The target was small ribosomal subunit protein uS7 from Alphaproteobacteria, possibly a single domain of it: MSRRHKVLAREIIPDPKFSDFVVAKFMNAIMLHGKKSVAEKIVYDSFELIQKKVKQDPVVLFHQAIYHVGPYIEVRSRRIGGATYQVPGEVRQERRQALAIRWLIEASRKRNETTMIARLSSEIIDAANNRGVAVKKREDAHKVADANRAFSHYRW

The starting binder was a nanobody of 122 residues: QVQLQESGGGLVQPGGSLTLSCAASGYPFRKDLMGWFRQAPGKENEGVAAIYAESGSTTYADSVKGRFTISRDNAKDTVYLRMNSLKPEDTAIYYCASIYTGEEPEDSKLYWGQGTQVTVSS

Backbone model:
């Protein structure tokens, strides 16, 4: 299965402005109907609004937001010996990042601000400061996993 | 809306017995991991016993093995904790908990009851 070259450019191309791979993944996750230029404008305009509001590097704040939102542990259903069990498991770094991106976007879309640019900027600022709806999703997932861990018949 | 209602707590002498009940409502009981936690004065919350919905498998804290028995009655949506040979160290507020597991982490939920006091003293 290992190949020297990978089909479909296995590496994510970094974003053109900051040369950042996680920003590129974030843009791809926001993209609707294949309109990459619209997603790029939304993200870059959101970062400019962050800079205006808090006078800090928006890429640094974005990475802080990703760090605060990504869960370290989750509960998953597993079949063991023909029965289904609820077991805690570590979240791999790649899935941690993917969940953080998803939860930031989902939380932003449910905000009350008029534009997506304002929604994203506000949620990223909140998450970078360890607050907001996306961080609450992580907190709730950790509470479930921690309670399950106290009782797990099977460990990961 | 999911609700867990504990009952059966009280004052008992060392060596005595109590049975706690936790009645669940407002959700599909059969998918949950149900269990009991306790919190003694000035101490951290501690897992006591749990029972899996599908398999019926049980787990116990080492401090209660052989003395406590968890069981469930799916017809009544109720989980029980029979506590025998009670010790002063078992004095705590006992909380029922239910863990509902969804397909994604954000769909999973933790529910708590209000707690019931168990006091073991002469």
């Amino acid at each position: 299965m290992s190949r020297r070259h990978k089909v479909l450019a296995r590496e994510i191309i970094p974003d053109p402005k900051f040369s950042d791979f996680v920003v590129a993944k974030f843009m791809n996750a926001i993209m609707l109907h294949g309109k990459k230029s619209v997603a790029e404008k939304i993200v870059y305009d959101s970062f400019e609004l962050i800079q205006k509001k808090v006078k800090q590097d928006p890429v640094v704040l974005f990475h802080q937001a990703i760090y605060h939102v990504g869960p370290y542990i989750e509960v998953r259903s597993r079949r063991i010996g023909g029965a289904t069990y609820q077991v805690p498991g570590e979240v791999r770094q790649e899935r941690r990042q993917a969940l953080a991106i998803r939860w930031l976007i989902e939380a932003s879309r449910k905000r009350n601000e008029t534009t997506m640019i304002a929604r994203l900027s506000s949620e990223i600022i909140d998450a970078a400061n360890n607050r907001g709806v996306a961080v609450k999703k992580r907190e709730d997932a950790h509470k479930v996993a921690d309670a399950n861990r106290a009782f797990s018949h099977y460990r990961w | 809306q999911v609700q867990l209602q504990e009952s059966g707590g009280g004052l008992v002498q060392p060596g005595g017995s109590l049975t706690l009940s936790c009645a669940a409502s407002g959700y599909p009981f059969r998918k949950d991991l149900m269990g009991w936690f306790r919190q003694a004065p000035g101490k951290e919350n501690e897992g006591v016993a749990a029972i899996y919905a599908e398999s019926g498998s049980t787990t116990y804290a080492d401090s209660v093995k052989g003395r406590f028995t968890i069981s469930r009655d799916n017809a009544k949506d109720t989980v029980y904790l029979r506590m025998n040979s009670l010790k002063p160290e078992d004095t705590a507020i006992y909380y029922c908990a239910s863990i509902y597991t969804g397909e994604e982490p954000e769909d999973s939920k933790l529910y708590w009851g209000q707690g019931t006091q168990v006091t073991v003293s002469s």

The site combined strands and helices. On the strands, target Y85 and Q86 faced the binder's CDR1 and CDR2, while E74, V75 and R76 lay against CDR3. CDR3 also reached a helix bearing R102 and W103. Another target helix presented V144, A147 and F151 to binder residues including F37, A50, I99 and L110. Numbering runs sequentially along each chain and follows no antibody scheme. All structures and binding outcomes described here came from computational prediction, not from measurement. Each variant was built on the best design so far, the incumbent, and compared with it.

The first variant changed E to L at position 104 and E to K at position 106, both in CDR3, and was predicted to bind far worse. Binder E104 had formed salt bridges with target R95 and R102. Binder E106 had also paired with R102 and hydrogen-bonded to target W103, despite lying near the target's own E106. The leucine found no steady partner, and the lysine only grazed R102. Removing both acids and placing a positive charge beside an arginine probably explained the loss, and the starting design remained the incumbent.

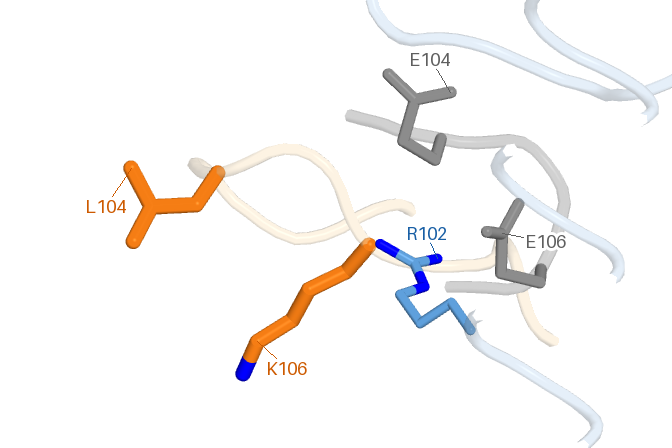
E to L at position 104 and E to K at position 106 near target R102, with the old binder laid onto the new pose, old side chains in gray, new ones in orange and target residues in blue. In every panel, a dashed line is a polar contact in that particular model; a bond that most other predictions lack is treated as absent in the text.

Next came L to R at position 33 in CDR1 and S to D at position 57 in CDR2, a pair that ranked better. Binder L33 had only brushed target Q86, N148 and F151. The arginine packed against F151 and hydrogen-bonded to its backbone and to S152, a good use of a long side chain tipped with donors. Binder D57 kept the serine's hydrogen bond to target Y85 and added packing against it. Nearby, binder Y52 and I99 gained hydrogen bonds to Q86. Either substitution could have driven the improvement, and both were carried forward.

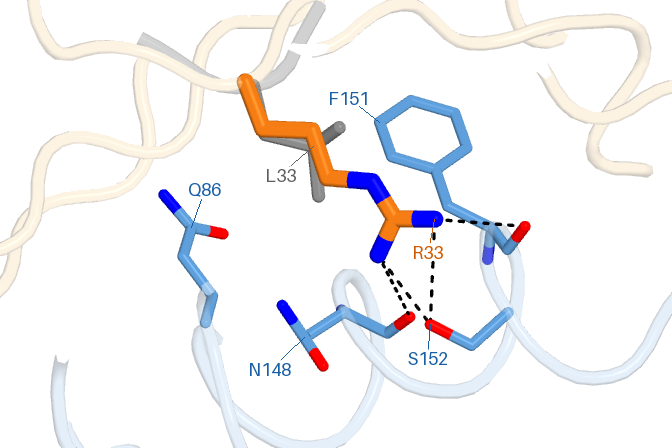
L to R at position 33, with target Q86, N148, F151 and S152.

Changing K to N at position 31 and G to I at position 35, both in CDR1, gave a variant that ranked far worse. Binder K31 had made only marginal contact with target Q86, and G35 with F151, so the old contacts explained little. The variant could not be placed on the target with confidence. A branched side chain may not have fitted where glycine had been, and the incumbent stayed.

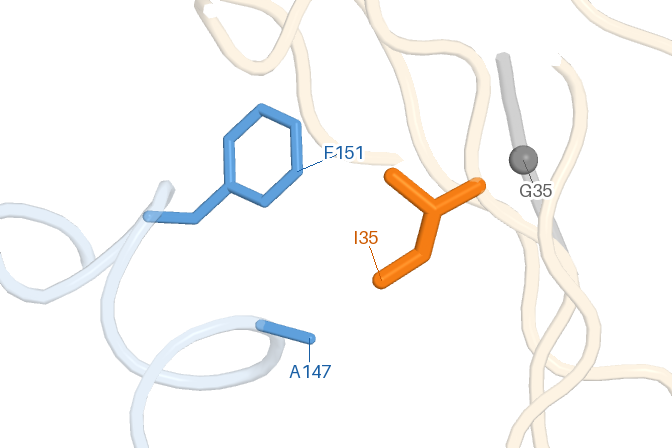
G to I at position 35, with target A147 and F151.

With S to Q at position 55 in CDR2 and L to T at position 110 in CDR3, predicted binding was far worse. Binder S55 had hydrogen-bonded to target Y85, while L110 had rested on K143, V144 and A147. No reliable complex emerged. Glutamine may have been too long for the serine's place, or threonine too short and polar to cover that largely nonpolar helical surface. Neither was kept.

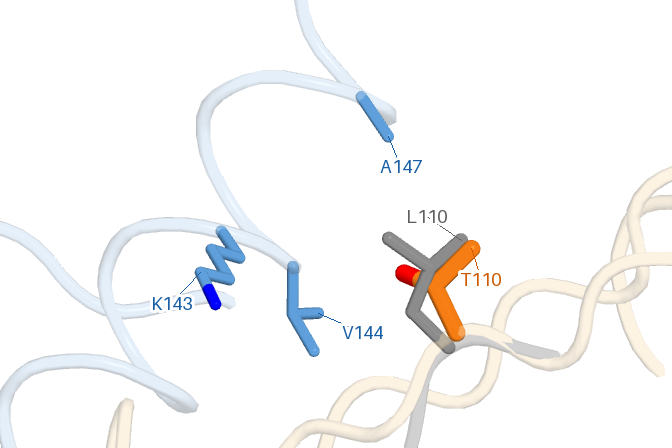
L to T at position 110, with the variant laid onto the earlier design's pose beside target K143, V144 and A147.

The following variant combined Y to L at position 52 in CDR2 with P to E at position 105 in CDR3, and ranked far worse. Binder Y52 had packed against target Y85 and Q86 and hydrogen-bonded to the Q86 backbone, a bond that a leucine side chain cannot make. Binder P105 had lain against target E74 and R76, so a glutamate there risked repulsion from E74. The new pose was too uncertain to test either idea, and the pair was dropped.

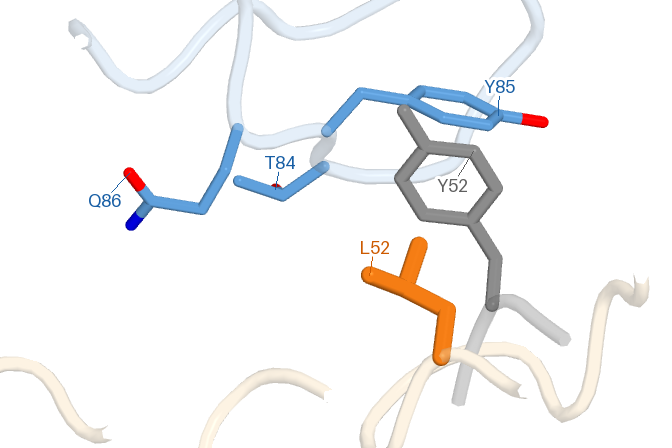
Y to L at position 52, with target T84, Y85 and Q86.

T to D at position 59 in CDR2, together with I to N at position 99 in CDR3, was predicted to bind far worse. Binder T59 had hydrogen-bonded to the backbone of target F151, and aspartate lacks its donor hydroxyl. Binder I99 had sat among target Q86, A147, N148 and F151, bridging strand and helix, where a polar amide would probably pack poorly. The variant had no dependable pose and was set aside.

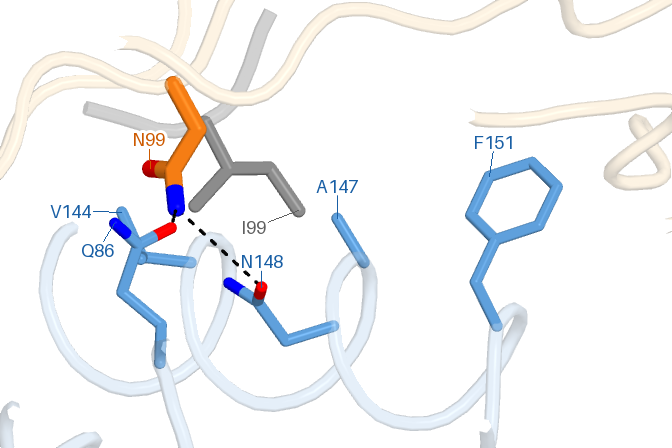
I to N at position 99, with target Q86, V144, A147, N148 and F151.

Two CDR3 substitutions, P to L at position 105 and S to N at position 108, ranked better. In the incumbent, binder P105 had touched target E74 and R76. The leucine kept E74 and reached P71, W103 and A141, a mostly nonpolar group well suited to it. Binder S108 had barely met target V75 and V144, whereas the longer asparagine hydrogen-bonded to the V75 backbone and packed against V144. Binder E104 also regained a salt bridge to target R102 that had lapsed. Both new side chains plausibly helped, and this variant became the incumbent.

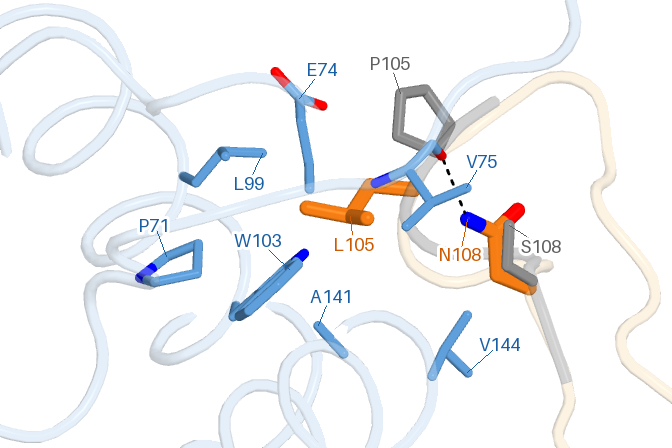
P to L at position 105 and S to N at position 108, with target P71, E74, V75, L99, W103, A141 and V144.

Y to L at position 52 was then paired with E to D at position 54, also in CDR2, and the result ranked far worse. Binder E54 had formed a salt bridge with target R79, packed against A83 and hydrogen-bonded to T84. Aspartate kept the charge but, being a methylene shorter, may have lacked the reach. The tyrosine's hold on target Y85 and Q86 was removed too, so the uncertain pose could not be blamed on either alone. The incumbent was unchanged.

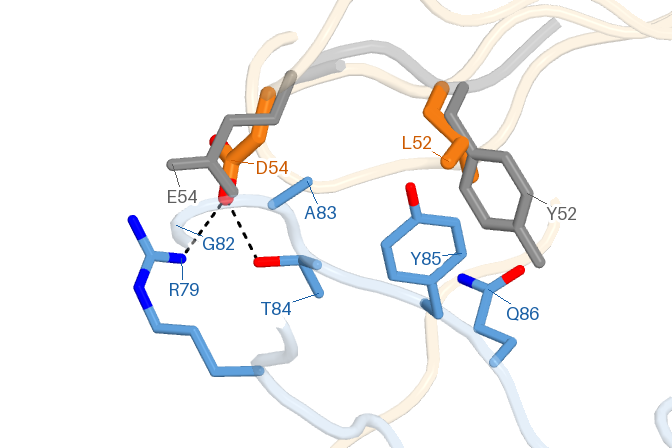
E to D at position 54 and Y to L at position 52, with target R79, A83, T84, Y85 and Q86.

In CDR1, K to D at position 31 with G to Y at position 35 was predicted to bind far worse. The original residues had scarcely touched target Q86 and F151, and the variant had no convincing placement. As with isoleucine, added bulk at position 35 may have crowded F151 or the binder's own neighbouring residues. Both variants also lost binder K31, however, so the cause stayed open, and neither substitution was retained.

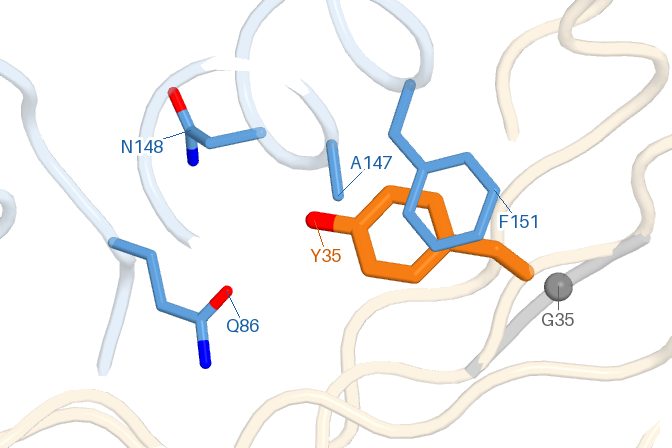
G to Y at position 35, with the variant laid onto the earlier design's pose beside target Q86, A147, N148 and F151.

A variant with R to I at position 33 and Y to R at position 52 ranked far worse. Isoleucine could not reproduce the hydrogen bonds from binder R33 to target F151 and S152. Arginine at 52 could still donate hydrogen bonds, but it replaced the ring that had lain against target Y85 and Q86 with a flexible, charged chain. Helix and strand contacts may therefore have weakened together. No trustworthy pose resulted, and the incumbent stood.

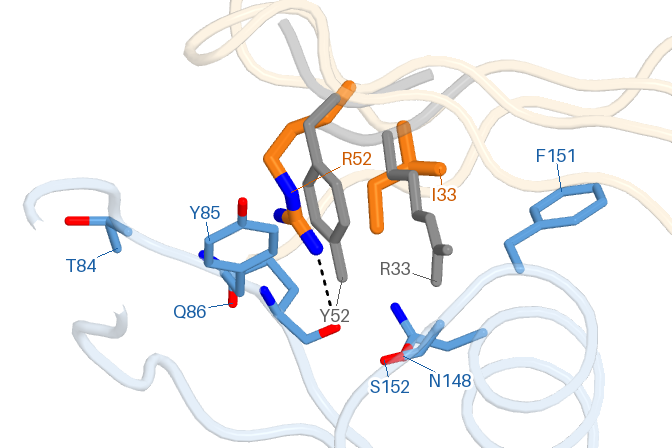
R to I at position 33 and Y to R at position 52, with target Y85, Q86, F151 and S152.

Predicted binding was far worse for E to M at position 54 combined with I to V at position 99. Methionine had the length of binder E54 but not the carboxylate that had engaged target R79 and T84. Valine preserved the branching of binder I99 but offered one carbon less to target Q86, A147, N148 and F151. With the pose unresolved, it was unclear whether that small trim mattered. The variant was discarded.

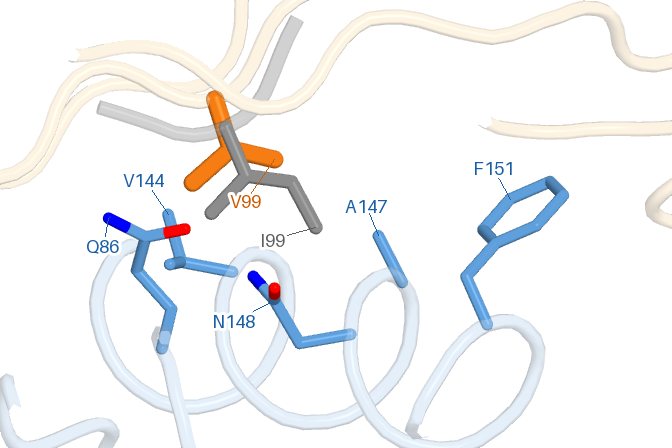
I to V at position 99, with target Q86, V144, A147, N148 and F151.

A to V at position 53 in CDR2 and T to V at position 101 in CDR3 gave a variant predicted to bind better. Binder T101 had hydrogen-bonded to target S77 and packed against Q86. Valine, similar in shape but with a methyl in place of the hydroxyl, gave up that bond and packed against V75, R76, S77 and Q86. This suggested that the strand surface favored nonpolar coverage. Position 53 had no steady target contact before or after, though an indirect effect on its loop remained possible. Both valines entered the incumbent.

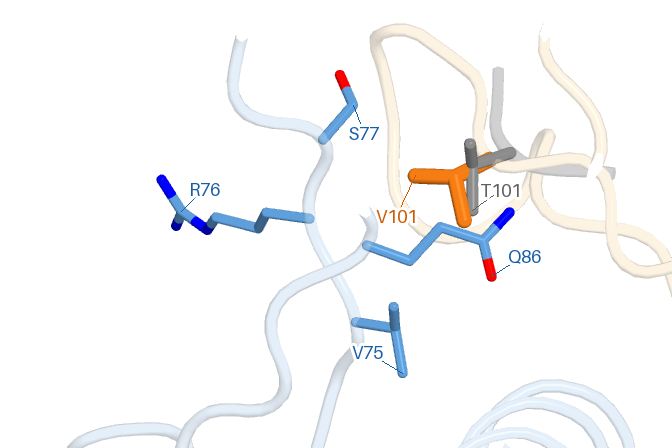
T to V at position 101, with target V75, R76, S77 and Q86.

When Y to L at position 52 was combined with A to W at position 97 in CDR3, the variant ranked far worse. It again lacked the tyrosine that had engaged target Y85 and Q86. Binder A97 had only just reached target F151, but a light contact need not mean there is room for an indole ring. The complex could not be modelled confidently, and both substitutions were left behind.

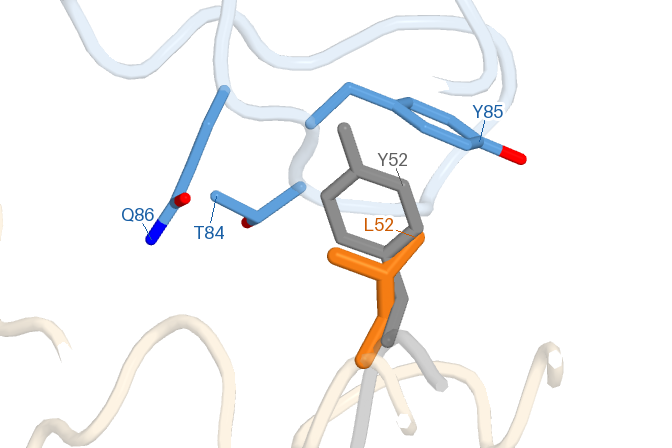
Y to L at position 52, with target T84, Y85 and Q86.

D to K at position 32 in CDR1, alongside I to R at position 99, was predicted to bind far worse. Binder D32 had only skimmed target Q86, whereas I99 had packed closely between Q86 and the helix carrying A147 and F151. A long, charged arginine probably suited that space poorly, and the charge reversal at 32 may have contributed. No credible pose was found, and the incumbent held.

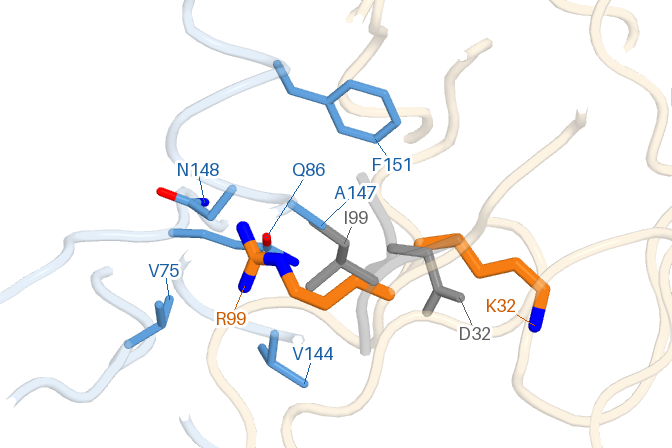
I to R at position 99 and D to K at position 32, with the variant laid onto the earlier design's pose beside target Q86, A147, N148 and F151.

Exchanging Y to M at position 52 and L to R at position 105 ranked far worse. Methionine offered neither the ring nor the hydroxyl of binder Y52. Arginine might have paired with target E74, but it brought charge to where binder L105 had packed against P71, W103 and A141, not far from target R102. The pose was unreliable, leaving these explanations as inferences, and the pair was not kept.

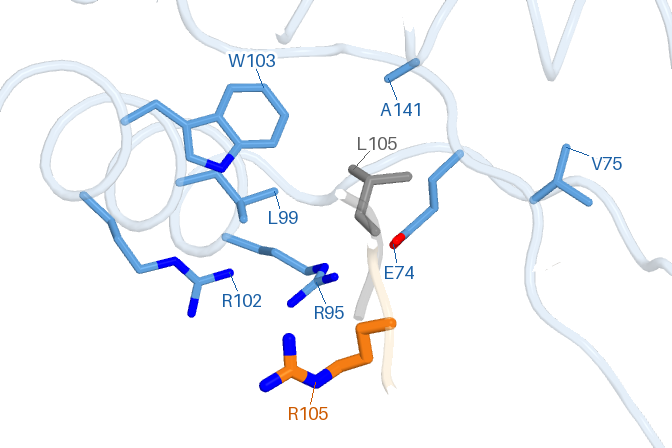
L to R at position 105, with the variant laid onto the earlier design's pose beside target E74, L99, R102, W103 and A141.

R to K at position 33 with E to H at position 106 was predicted to bind far worse. Binder R33 had hydrogen-bonded to the backbones of target N148 and F151 and to S152. Lysine packed against Q86 and F151 but made none of those bonds, suggesting that the guanidinium group mattered beyond its charge. Histidine avoided the repulsion between binder E106 and target E106, but made only a hydrogen bond to R102 in place of the salt bridge and lost the packing against W103. Either loss could have been decisive, and the incumbent was retained.

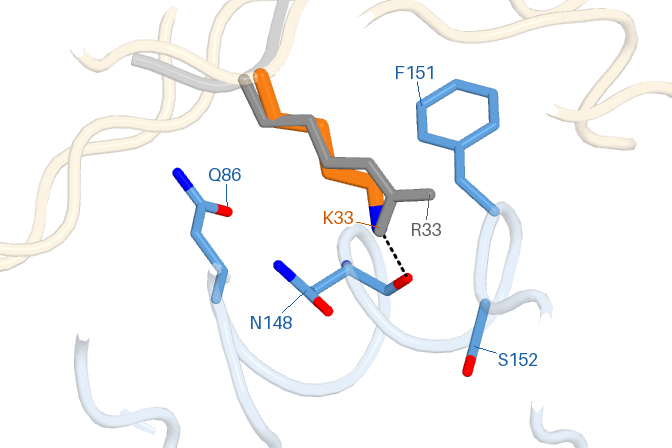
R to K at position 33, with target Q86, N148, F151 and S152.

The best design overall carried R33, V53, D57, V101, L105 and N108. It ranked far better than the starting nanobody and had a confidently predicted interface.

Its sequence was: QVQLQESGGGLVQPGGSLTLSCAASGYPFRKDRMGWFRQAPGKENEGVAAIYVESGDTTYADSVKGRFTISRDNAKDTVYLRMNSLKPEDTAIYYCASIYVGEELEDNKLYWGQGTQVTVSS

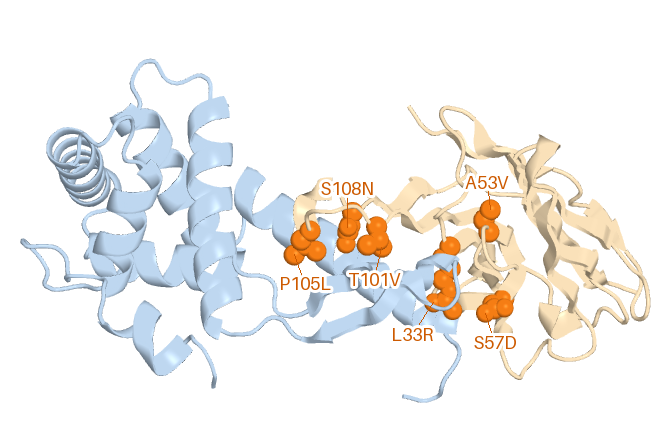
The whole final complex, with the target in pale blue, the binder in pale orange and the side chains that differ from the start as orange spheres.

Since every substitution came with a partner, the lessons for single positions remained inferences. Around target F151, the predictions favored nonpolar packing from binder F37, A50 and I99, with arginine at 33 and threonine at 59 supplying hydrogen bonds. Along the strand carrying Y85 and Q86, they favored tyrosine at binder position 52, glutamate at 54 reaching target R79, and short polar side chains at 55 and 57. In CDR3, they favored valine at 101, leucine at 105 and 110, asparagine at 108 to meet the target V75 backbone, and acids at 104 and 106 facing target R102. They argued against adding bulk at binder positions 35 or 97, putting charge at 99 or 105, removing the acids near R102, or replacing R33, Y52, E54 or I99, even with close chemical relatives.